The target was a DUF669 domain-containing protein from Bacillota, and the sequence used may represent only one of its domains. The binder was a nanobody, numbered sequentially along its chain, as was the target.

Target sequence: MTQERELGWDDEIQKDGGEFIVLPAGDYNFTVTKFERGRFTGSEKMPACNQAKLEITVHSPNHGDIMIFHNLLLHTKTEGLISNFFAGIGQKKKGEKLKMNWNAVVGSKGKLKLEINTFKGRDGEERTNNQVQKFYAADESPNNQQAPFPTQQAGFTPRQF

Starting nanobody: DVQLQASGGGSVQAGGSLRLSCVASQNLSSSWILGWYRQVPGSQRERVALILESSTLYAGSVEGRFTISRDNAKNSIYLQMNNLKPEDSAVYYCRAERGRPYWGQGTQVTVSS

Folding the sequences together gives this model.
Amino acid sequence: MTQERELGWDDEIQKDGGEFIVLPAGDYNFTVTKFERGRFTGSEKMPACNQAKLEITVHSPNHGDIMIFHNLLLHTKTEGLISNFFAGIGQKKKGEKLKMNWNAVVGSKGKLKLEINTFKGRDGEERTNNQVQKFYAADESPNNQQAPFPTQQAGFTPRQF
Amino acid sequence: DVQLQASGGGSVQAGGSLRLSCVASQNLSSSWILGWYRQVPGSQRERVALILESSTLYAGSVEGRFTISRDNAKNSIYLQMNNLKPEDSAVYYCRAERGRPYWGQGTQVTVSS
């Protein structure tokens, strides 16, 4: 019987989480596919604040669409990251004052630099996923061209583990 | 289930070089994340290098000295270690990840001053 059921506290499990593709580091087109409001509870370096919880679909010509999570903290300490996101989806130009409209972000498209991230899984083993390194500012074209930024260099140094 | 066999370890003087090899029991397509880790007795394994297709990541302590590569036709992963230091002495393990990790048995690298 392969029916869904509640697991007992002492049940044995064998099935691993579904296989997922980790994309090579590099530049990809993306679409914002989901937005939720959330709350960040704070840390030693960052006060509690609201956060935008985004689901971003990254479009890989070689591997298909991959969904990733991306959170933005709504705080003046991280205002630049929010500005970069809105510039990345074509809603903000450099120096422009923007009233944020989070209800309009789903469906937005742009270009980002994706990196490889490592984290410790629940089993204590190191595992790998993707995260956004940065959003590229869009020019006035919705086709994710960058202006006035320079051409993205292939030589971005990967981060340390 | 993937089995990995590491080789190429040995003893070398500081400043020397070694090349580690790891052969997988089956084809490791481009979607596999491959890497080298090392462990000194009494410590946890630490990540040395990862490779996914053409993307590479290195620990800061080895950046510029070590190079990871892969040869898909031979189901093999390599670690070229140059300018070796006594601090690089450890058991080196190759690792393959797709959903979950698989480990090789390790090969000893000893760097003497």
């Amino acid at each position: 019987m392969t029916q869904e059921r509640e697991l007992g506290w002492d049940d044995e499990i064998q099935k691993d989480g579904g296989e997922f593709i980790v994309l090579p580091a590099g530049d990809y087109n993306f679409t914002v596919t989901k937005f939720e409001r959330g709350r960040f509870t704070g840390s030693e370096k960052m006060p509690a604040c609201n956060q935008a919880k985004l689901e971003i679909t990254v479009h890989s010509p070689n591997h298909g669409d991959i969904m990733i999570f991306h959170n933005l903290l709504l705080h003046t300490k991280t205002e630049g990251l929010i500005s970069n996101f809105f510039a990345g989806i074509g809603q903000k130009k450099k120096g422009e004052k923007l009233k944020m409209n989070w209800n309009a972000v789903v469906g937005s498209k742009g270009k980002l630099k994706l990196e490889i991230n490592t984290f410790k899984g629940r089993d204590g083993e190191e595992r790998t996923n993707n995260q956004v390194q940065k959003f590229y500012a869009a020019d006035e074209s919705p086709n994710n061209q960058q202006a006035p930024f320079p051409t993205q260099q292939a030589g971005f140094t990967p981060r340390q583990f | 289930d993937v089995q990995l066999q590491a080789s190429g370890g040995g003893s070398v003087q500081a400043g020397g070089s070694l090349r580690l090899s790891c052969v997988a029991s089956q084809n490791l397509s481009s979607s596999w994340i491959l890497g080298w880790y090392r462990q000194v007795p009494g410590s946890q394994r630490e990540r040395v290098a990862l490779i996914l297709e053409s993307s590479t990541l290195y620990a800061g302590s080895v950046e510029g000295r070590f190079t990871i590569s892969r040869d898909n036709a031979k189901n093999s992963i390599y670690l070229q270690m140059n300018n070796l230091k006594p601090e690089d002495s450890a058991v080196y393990y190759c690792r393959a990840e797709r959903g979950r990790p698989y480990w090789g048995q390790g090969t000893q690298v000893t760097v003497s001053s």

The site comprised a target loop running from G17 to A25 and the strand residues H63, I116, T118, K120 and E125 to T128. All structures and binding effects described here were inferred by computation, and none was observed experimentally. Each design was made from, and compared with, the best design so far, termed the reference. Replaced residues always belong to the nanobody.

The first design carried E53I in CDR2, where the glutamate lay against target P24 and hydrogen-bonded to H63. It was expected to be a weaker binder than the starting nanobody. No reliable binding mode emerged, so new contacts could not be assigned, but a branched, nonpolar side chain may have been ill suited to this position.

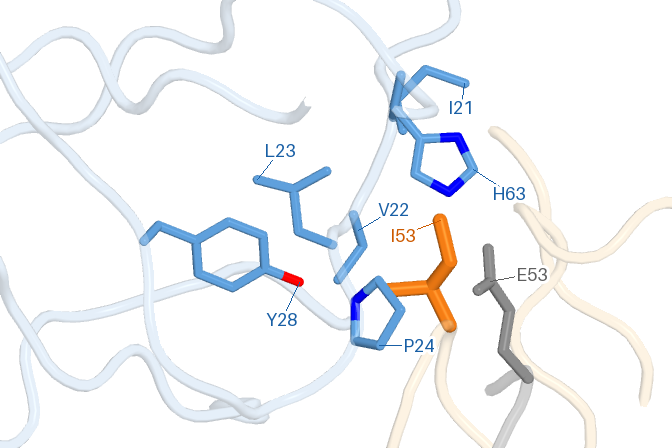
E53I laid onto the earlier pose near target P24 and H63, with the old side chain in gray, the new one in orange and target residues in blue. The close-ups each come from a single predicted structure, whose polar contacts are dashed; the discussion ignores those that don't recur across predictions.

L57V+E97N+R98H+R100K altered CDR2 and CDR3. E97 rested on target R127 and T128 and hydrogen-bonded to the backbone and side chain of T128, while R98 formed a salt bridge with target E19. L57 only grazed target I116, as R100 did D16 and R127. The combination was predicted to be highly damaging, and its placement was uncertain. Shortening and neutralizing E97 was a plausible cause, although it was not isolated.

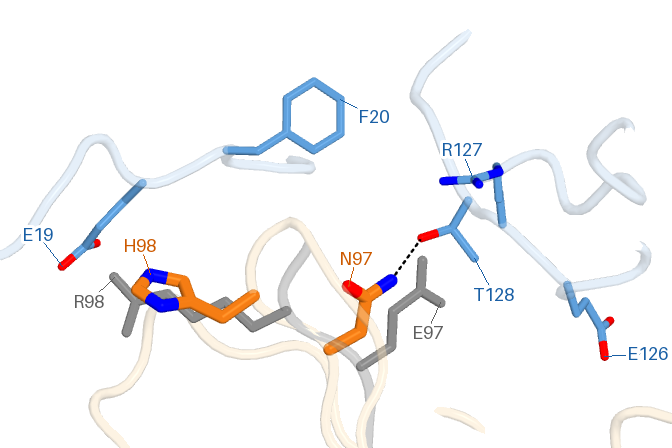
E97N and R98H with target E19, F20, R127 and T128.

R98H was then tested alone, at the arginine paired with target E19. This replacement was predicted to be tolerated, with essentially no change, and the reference was kept. Histidine hardly reached E19, which suggested that the salt bridge was dispensable and that R98H alone did not account for the preceding result.

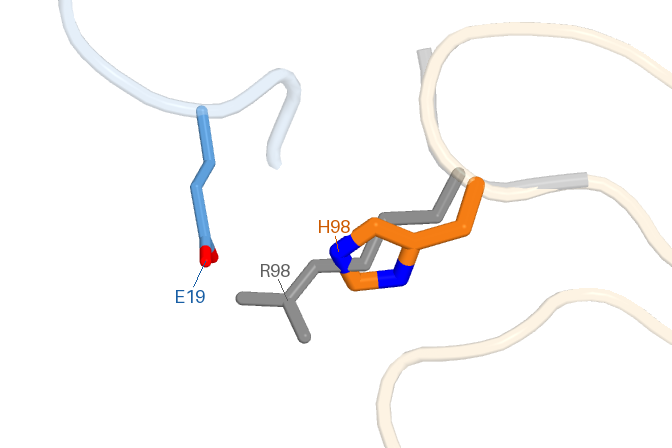
R98H beside target E19.

In S31N+G99R, the CDR1 serine had no persistent target contact, and the CDR3 glycine made a backbone hydrogen bond to target R127. The design was expected to be a stronger binder and became the reference. R99 preserved that bond, N31 brushed target I21, and nanobody P101 now rested on R127. Giving up a flexible glycine may have steadied CDR3, but the two contributions could not be separated.

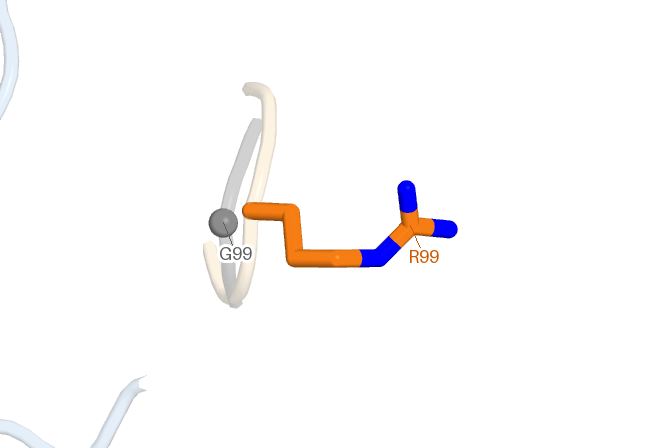
G99R, with no target residue near enough to be drawn.

P101L replaced the CDR3 proline lying against target E125 and R127. It was predicted to be advantageous and was carried forward. Leucine kept both partners, while framework R47 gained packing against target E126 and lost its hydrogen bond to T118. The longer nonpolar side chain probably fitted better against the aliphatic portions of E125 and R127.

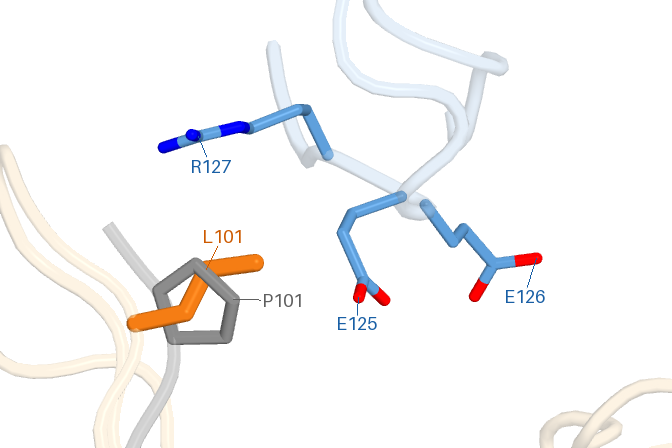
P101L with target E125, E126 and R127.

L50N+E97K changed a CDR2 leucine in marginal contact with target T118 and T128, together with the glutamate engaging R127 and T128. A much weaker binder was expected, and no dependable pose was obtained. Lysine would put a positive charge beside R127 and could not accept hydrogen bonds from T128, though a polar residue at position 50 may also have contributed.

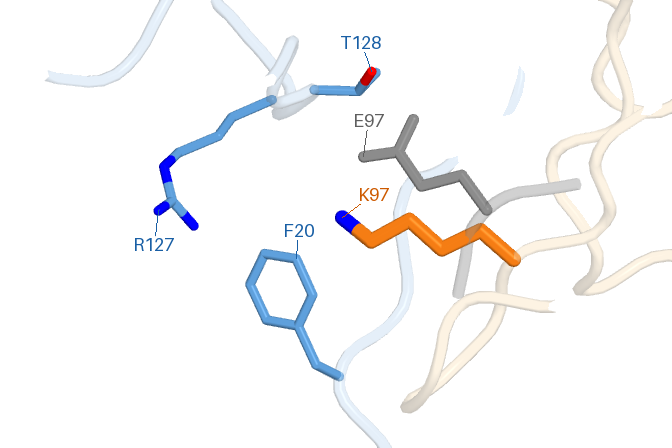
E97K with target F20, R127 and T128.

N31M+E53N+S55L+R99E involved all three CDRs. N31 lightly touched target E19 and I21, and E53 contacted P24 and H63. S55 lay on target P24 and hydrogen-bonded to the A25 backbone, while R99 bonded to the G18 backbone and, through its own backbone, to R127. The set was predicted to be severely damaging and left the binding mode unresolved. Possible causes included loss of the S55 hydroxyl and a new negative charge near an acidic target loop.

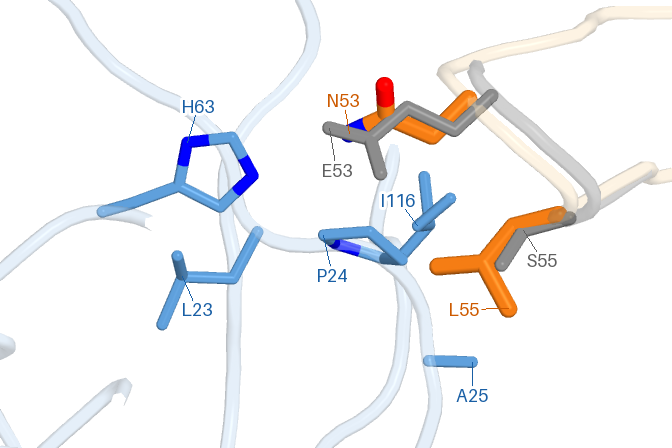
S55L and E53N laid onto the earlier pose, with target P24, A25 and H63.

In N31E+L52Y+R98L+R100K, the most engaged original residue was L52 of CDR2, which nestled against target V22, L23, P24 and I116. R98 paired with target E19, N31 skimmed E19 and I21, and R100 skimmed R127. This design was expected to be a far weaker binder, with no trustworthy pose. Tyrosine may have been too large for the hydrophobic patch, and E31 may have been repelled by E19.

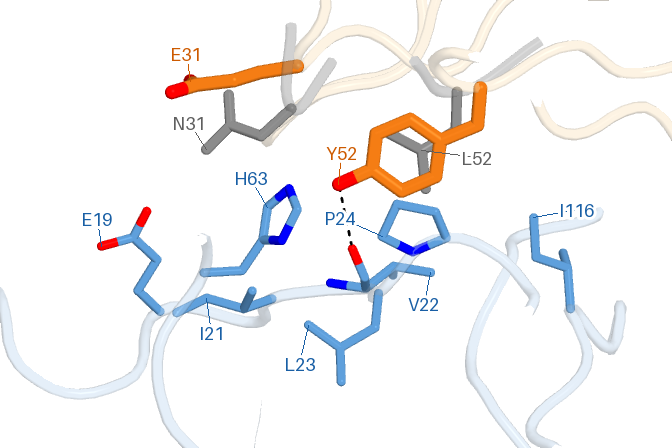
L52Y and N31E with target E19, I21, V22, P24 and I116.

E53N+L101E replaced the glutamate beside target P24 and H63 and the leucine on E125 and R127. The pair was predicted to be strongly damaging, and the complex could not be modelled with confidence. A carboxylate at position 101 would sacrifice nonpolar packing and approach the like charge of E125, but an effect of E53N could not be excluded.

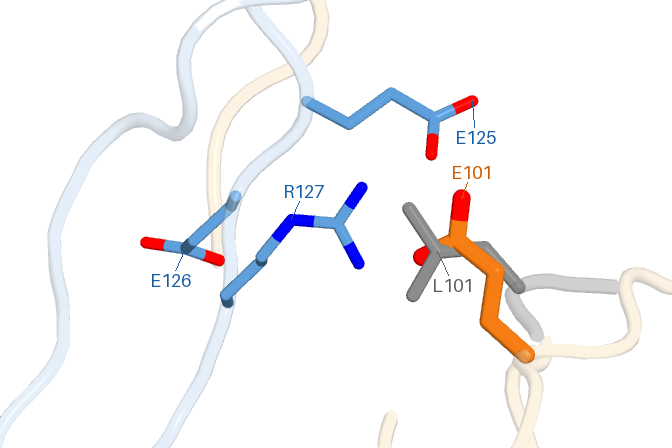
L101E with target E125, E126 and R127.

R98Y+L101A changed the CDR3 residues contacting target E19 and target E125 and R127, respectively. The result was expected to be a much weaker binder. Y98 lay against target F20 and hydrogen-bonded to its backbone, whereas A101 scarcely reached E125. Nanobody W103 gained a hydrogen bond to E125, and R47 recovered its bond to T118 but lost packing on E126. The new contacts may have failed to compensate for removal of the leucine's bulk.

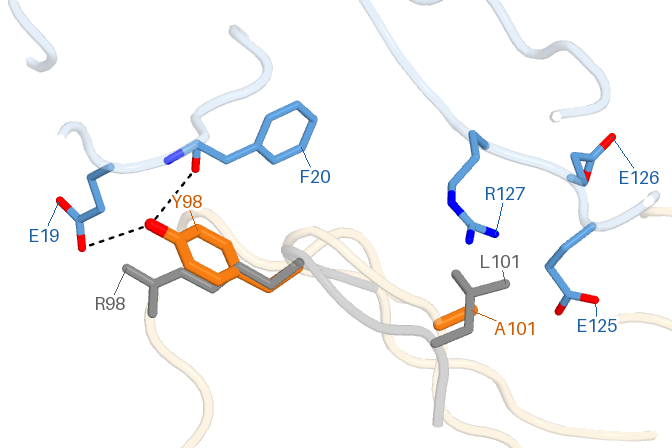
R98Y and L101A with target E19, F20, E125 and R127.

L52W+R99L replaced the leucine on the target V22, L23, P24 and I116 patch and the arginine bonded to G18 and R127. A large damaging effect was predicted, and no convincing pose remained. As with tyrosine, an aromatic ring at position 52 may have crowded the patch, while L99 had no side-chain donor for the G18 backbone.

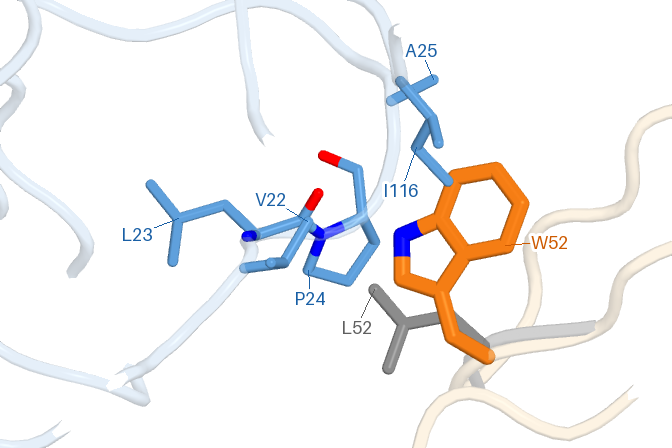
L52W laid onto the earlier pose, with target V22, L23, P24 and I116.

W32Y exchanged a CDR1 aromatic residue that had no lasting target contact. It was predicted to be tolerated, with little difference from the reference, and was not adopted. Tyrosine likewise made no consistent contact, which probably explained the neutral result.

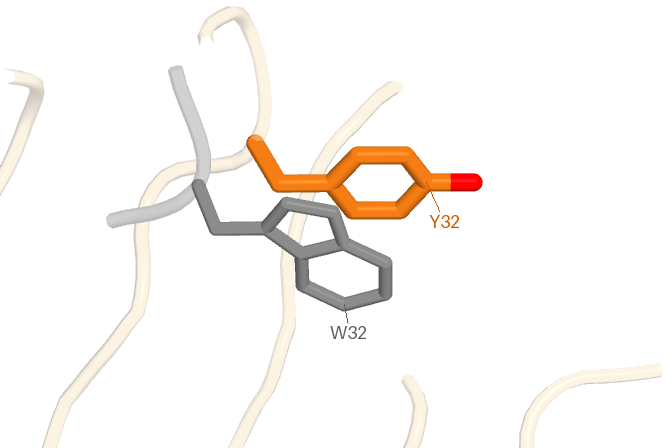
W32Y, with no target residue within drawing range.

L57Y enlarged a CDR2 residue that at this stage only grazed target T118. The design was expected to be a markedly weaker binder. Y57 hydrogen-bonded to the target A25 backbone and pressed against A25 and I116, while nanobody S55 lost its packing on P24. The ring may have displaced its neighbor, but the contacts did not fully explain so large an effect.

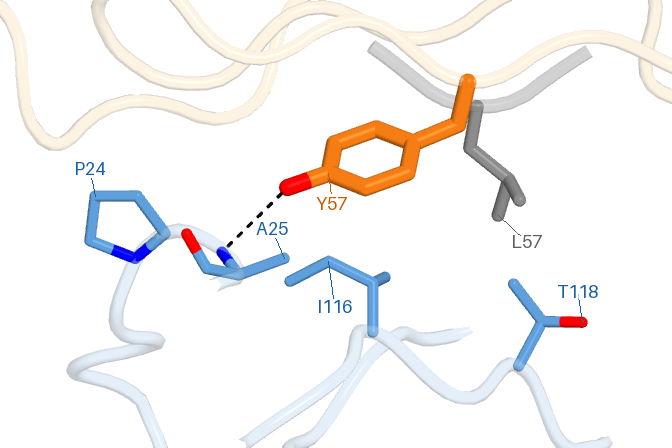
L57Y with target P24, A25, I116 and T118.

In I33V+E53Q+T56V+R98Q, I33 of CDR1 had rested on target V22 and T128, E53 had contacted P24 and H63, and R98 had paired with E19. T56 of CDR2 had no stable partner. The combination was predicted to be advantageous and became the reference. Q98 lay against target E19 and F20 and bonded to the F20 backbone. Nanobody S29 and N31 gained hydrogen bonds to E19, and N31 settled on I21. V33 only brushed T128, Q53 and V56 had no steady contacts, and L52 lost contact with L23. Closer engagement of target residues 19 to 21 may have outweighed these losses, although no single replacement could be credited. The H63 bond appeared unnecessary.

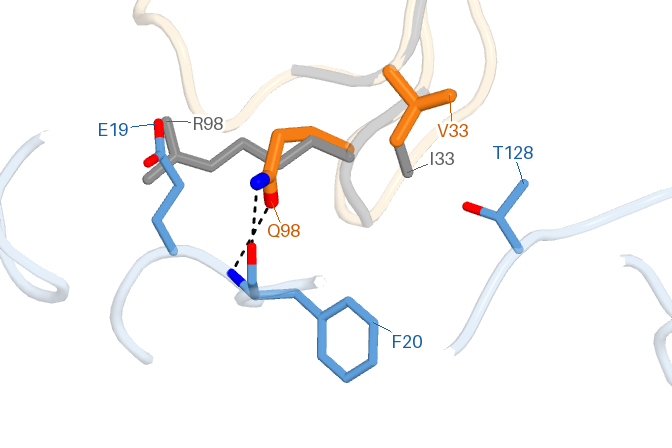
R98Q and I33V with target E19, F20 and T128, the old binder laid onto the new pose.

S55L+R100I replaced the serine engaging target P24 and the A25 backbone and an arginine at the fringe of R127. It was expected to be a far weaker binder and could not be placed reliably. Loss of the serine hydrogen bond was a likely factor, as in the earlier design containing S55L, though neither isolated it.

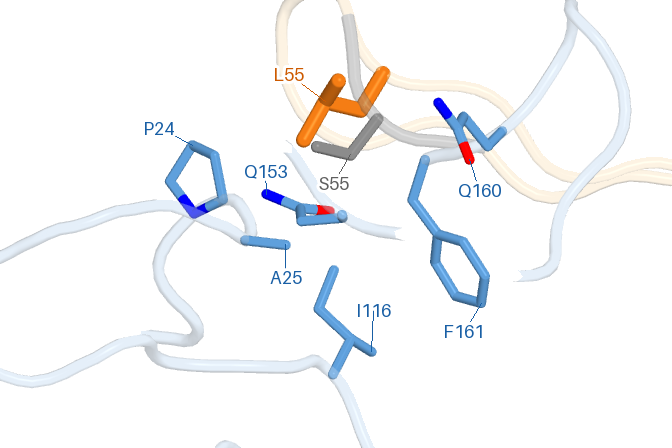
S55L with target P24, A25 and I116.

The best design overall was therefore S31N+I33V+E53Q+T56V+R98Q+G99R+P101L. It was expected to be a much stronger binder than the starting nanobody, with an interface modelled at moderate confidence.

Final nanobody: DVQLQASGGGSVQAGGSLRLSCVASQNLSSNWVLGWYRQVPGSQRERVALILQSSVLYAGSVEGRFTISRDNAKNSIYLQMNNLKPEDSAVYYCRAEQRRLYWGQGTQVTVSS

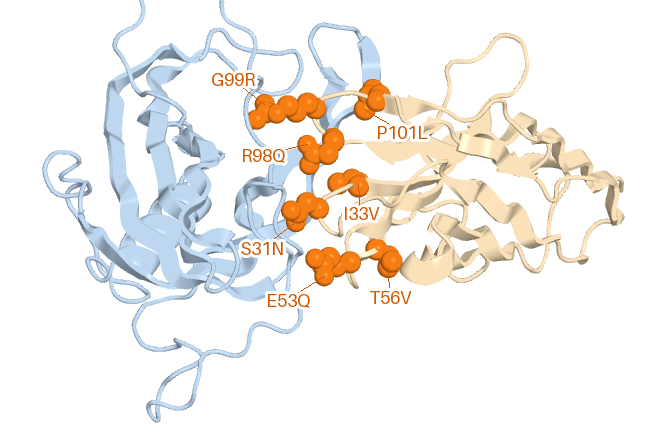
The final complex, with the target in pale blue, the nanobody in pale orange and side chains differing from the start as orange spheres.

The predictions favored a binder that engaged both the target strand and the adjacent loop. On the strand, nanobody E97 supplied an acidic hydrogen-bond acceptor at R127 and T128, L101 provided nonpolar bulk against E125 and R127, and the unvaried Y37, R47 and R95 held E126. Along the loop, the preferred arrangement had hydrogen-bonding groups at nanobody S29, N31, W32, Q98 and R99 facing target G18 to F20, a medium aliphatic L52 on V22 and I116, and a small hydroxyl-bearing S55 at P24 and A25. Neither the E19 salt bridge nor the H63 bond seemed required. The predictions disfavored isoleucine at position 53 and tyrosine at 57. On the less certain evidence of combined replacements, they also disfavored aromatics at 52, leucine at 55, loss of the acid at 97, and a small or acidic residue at 101.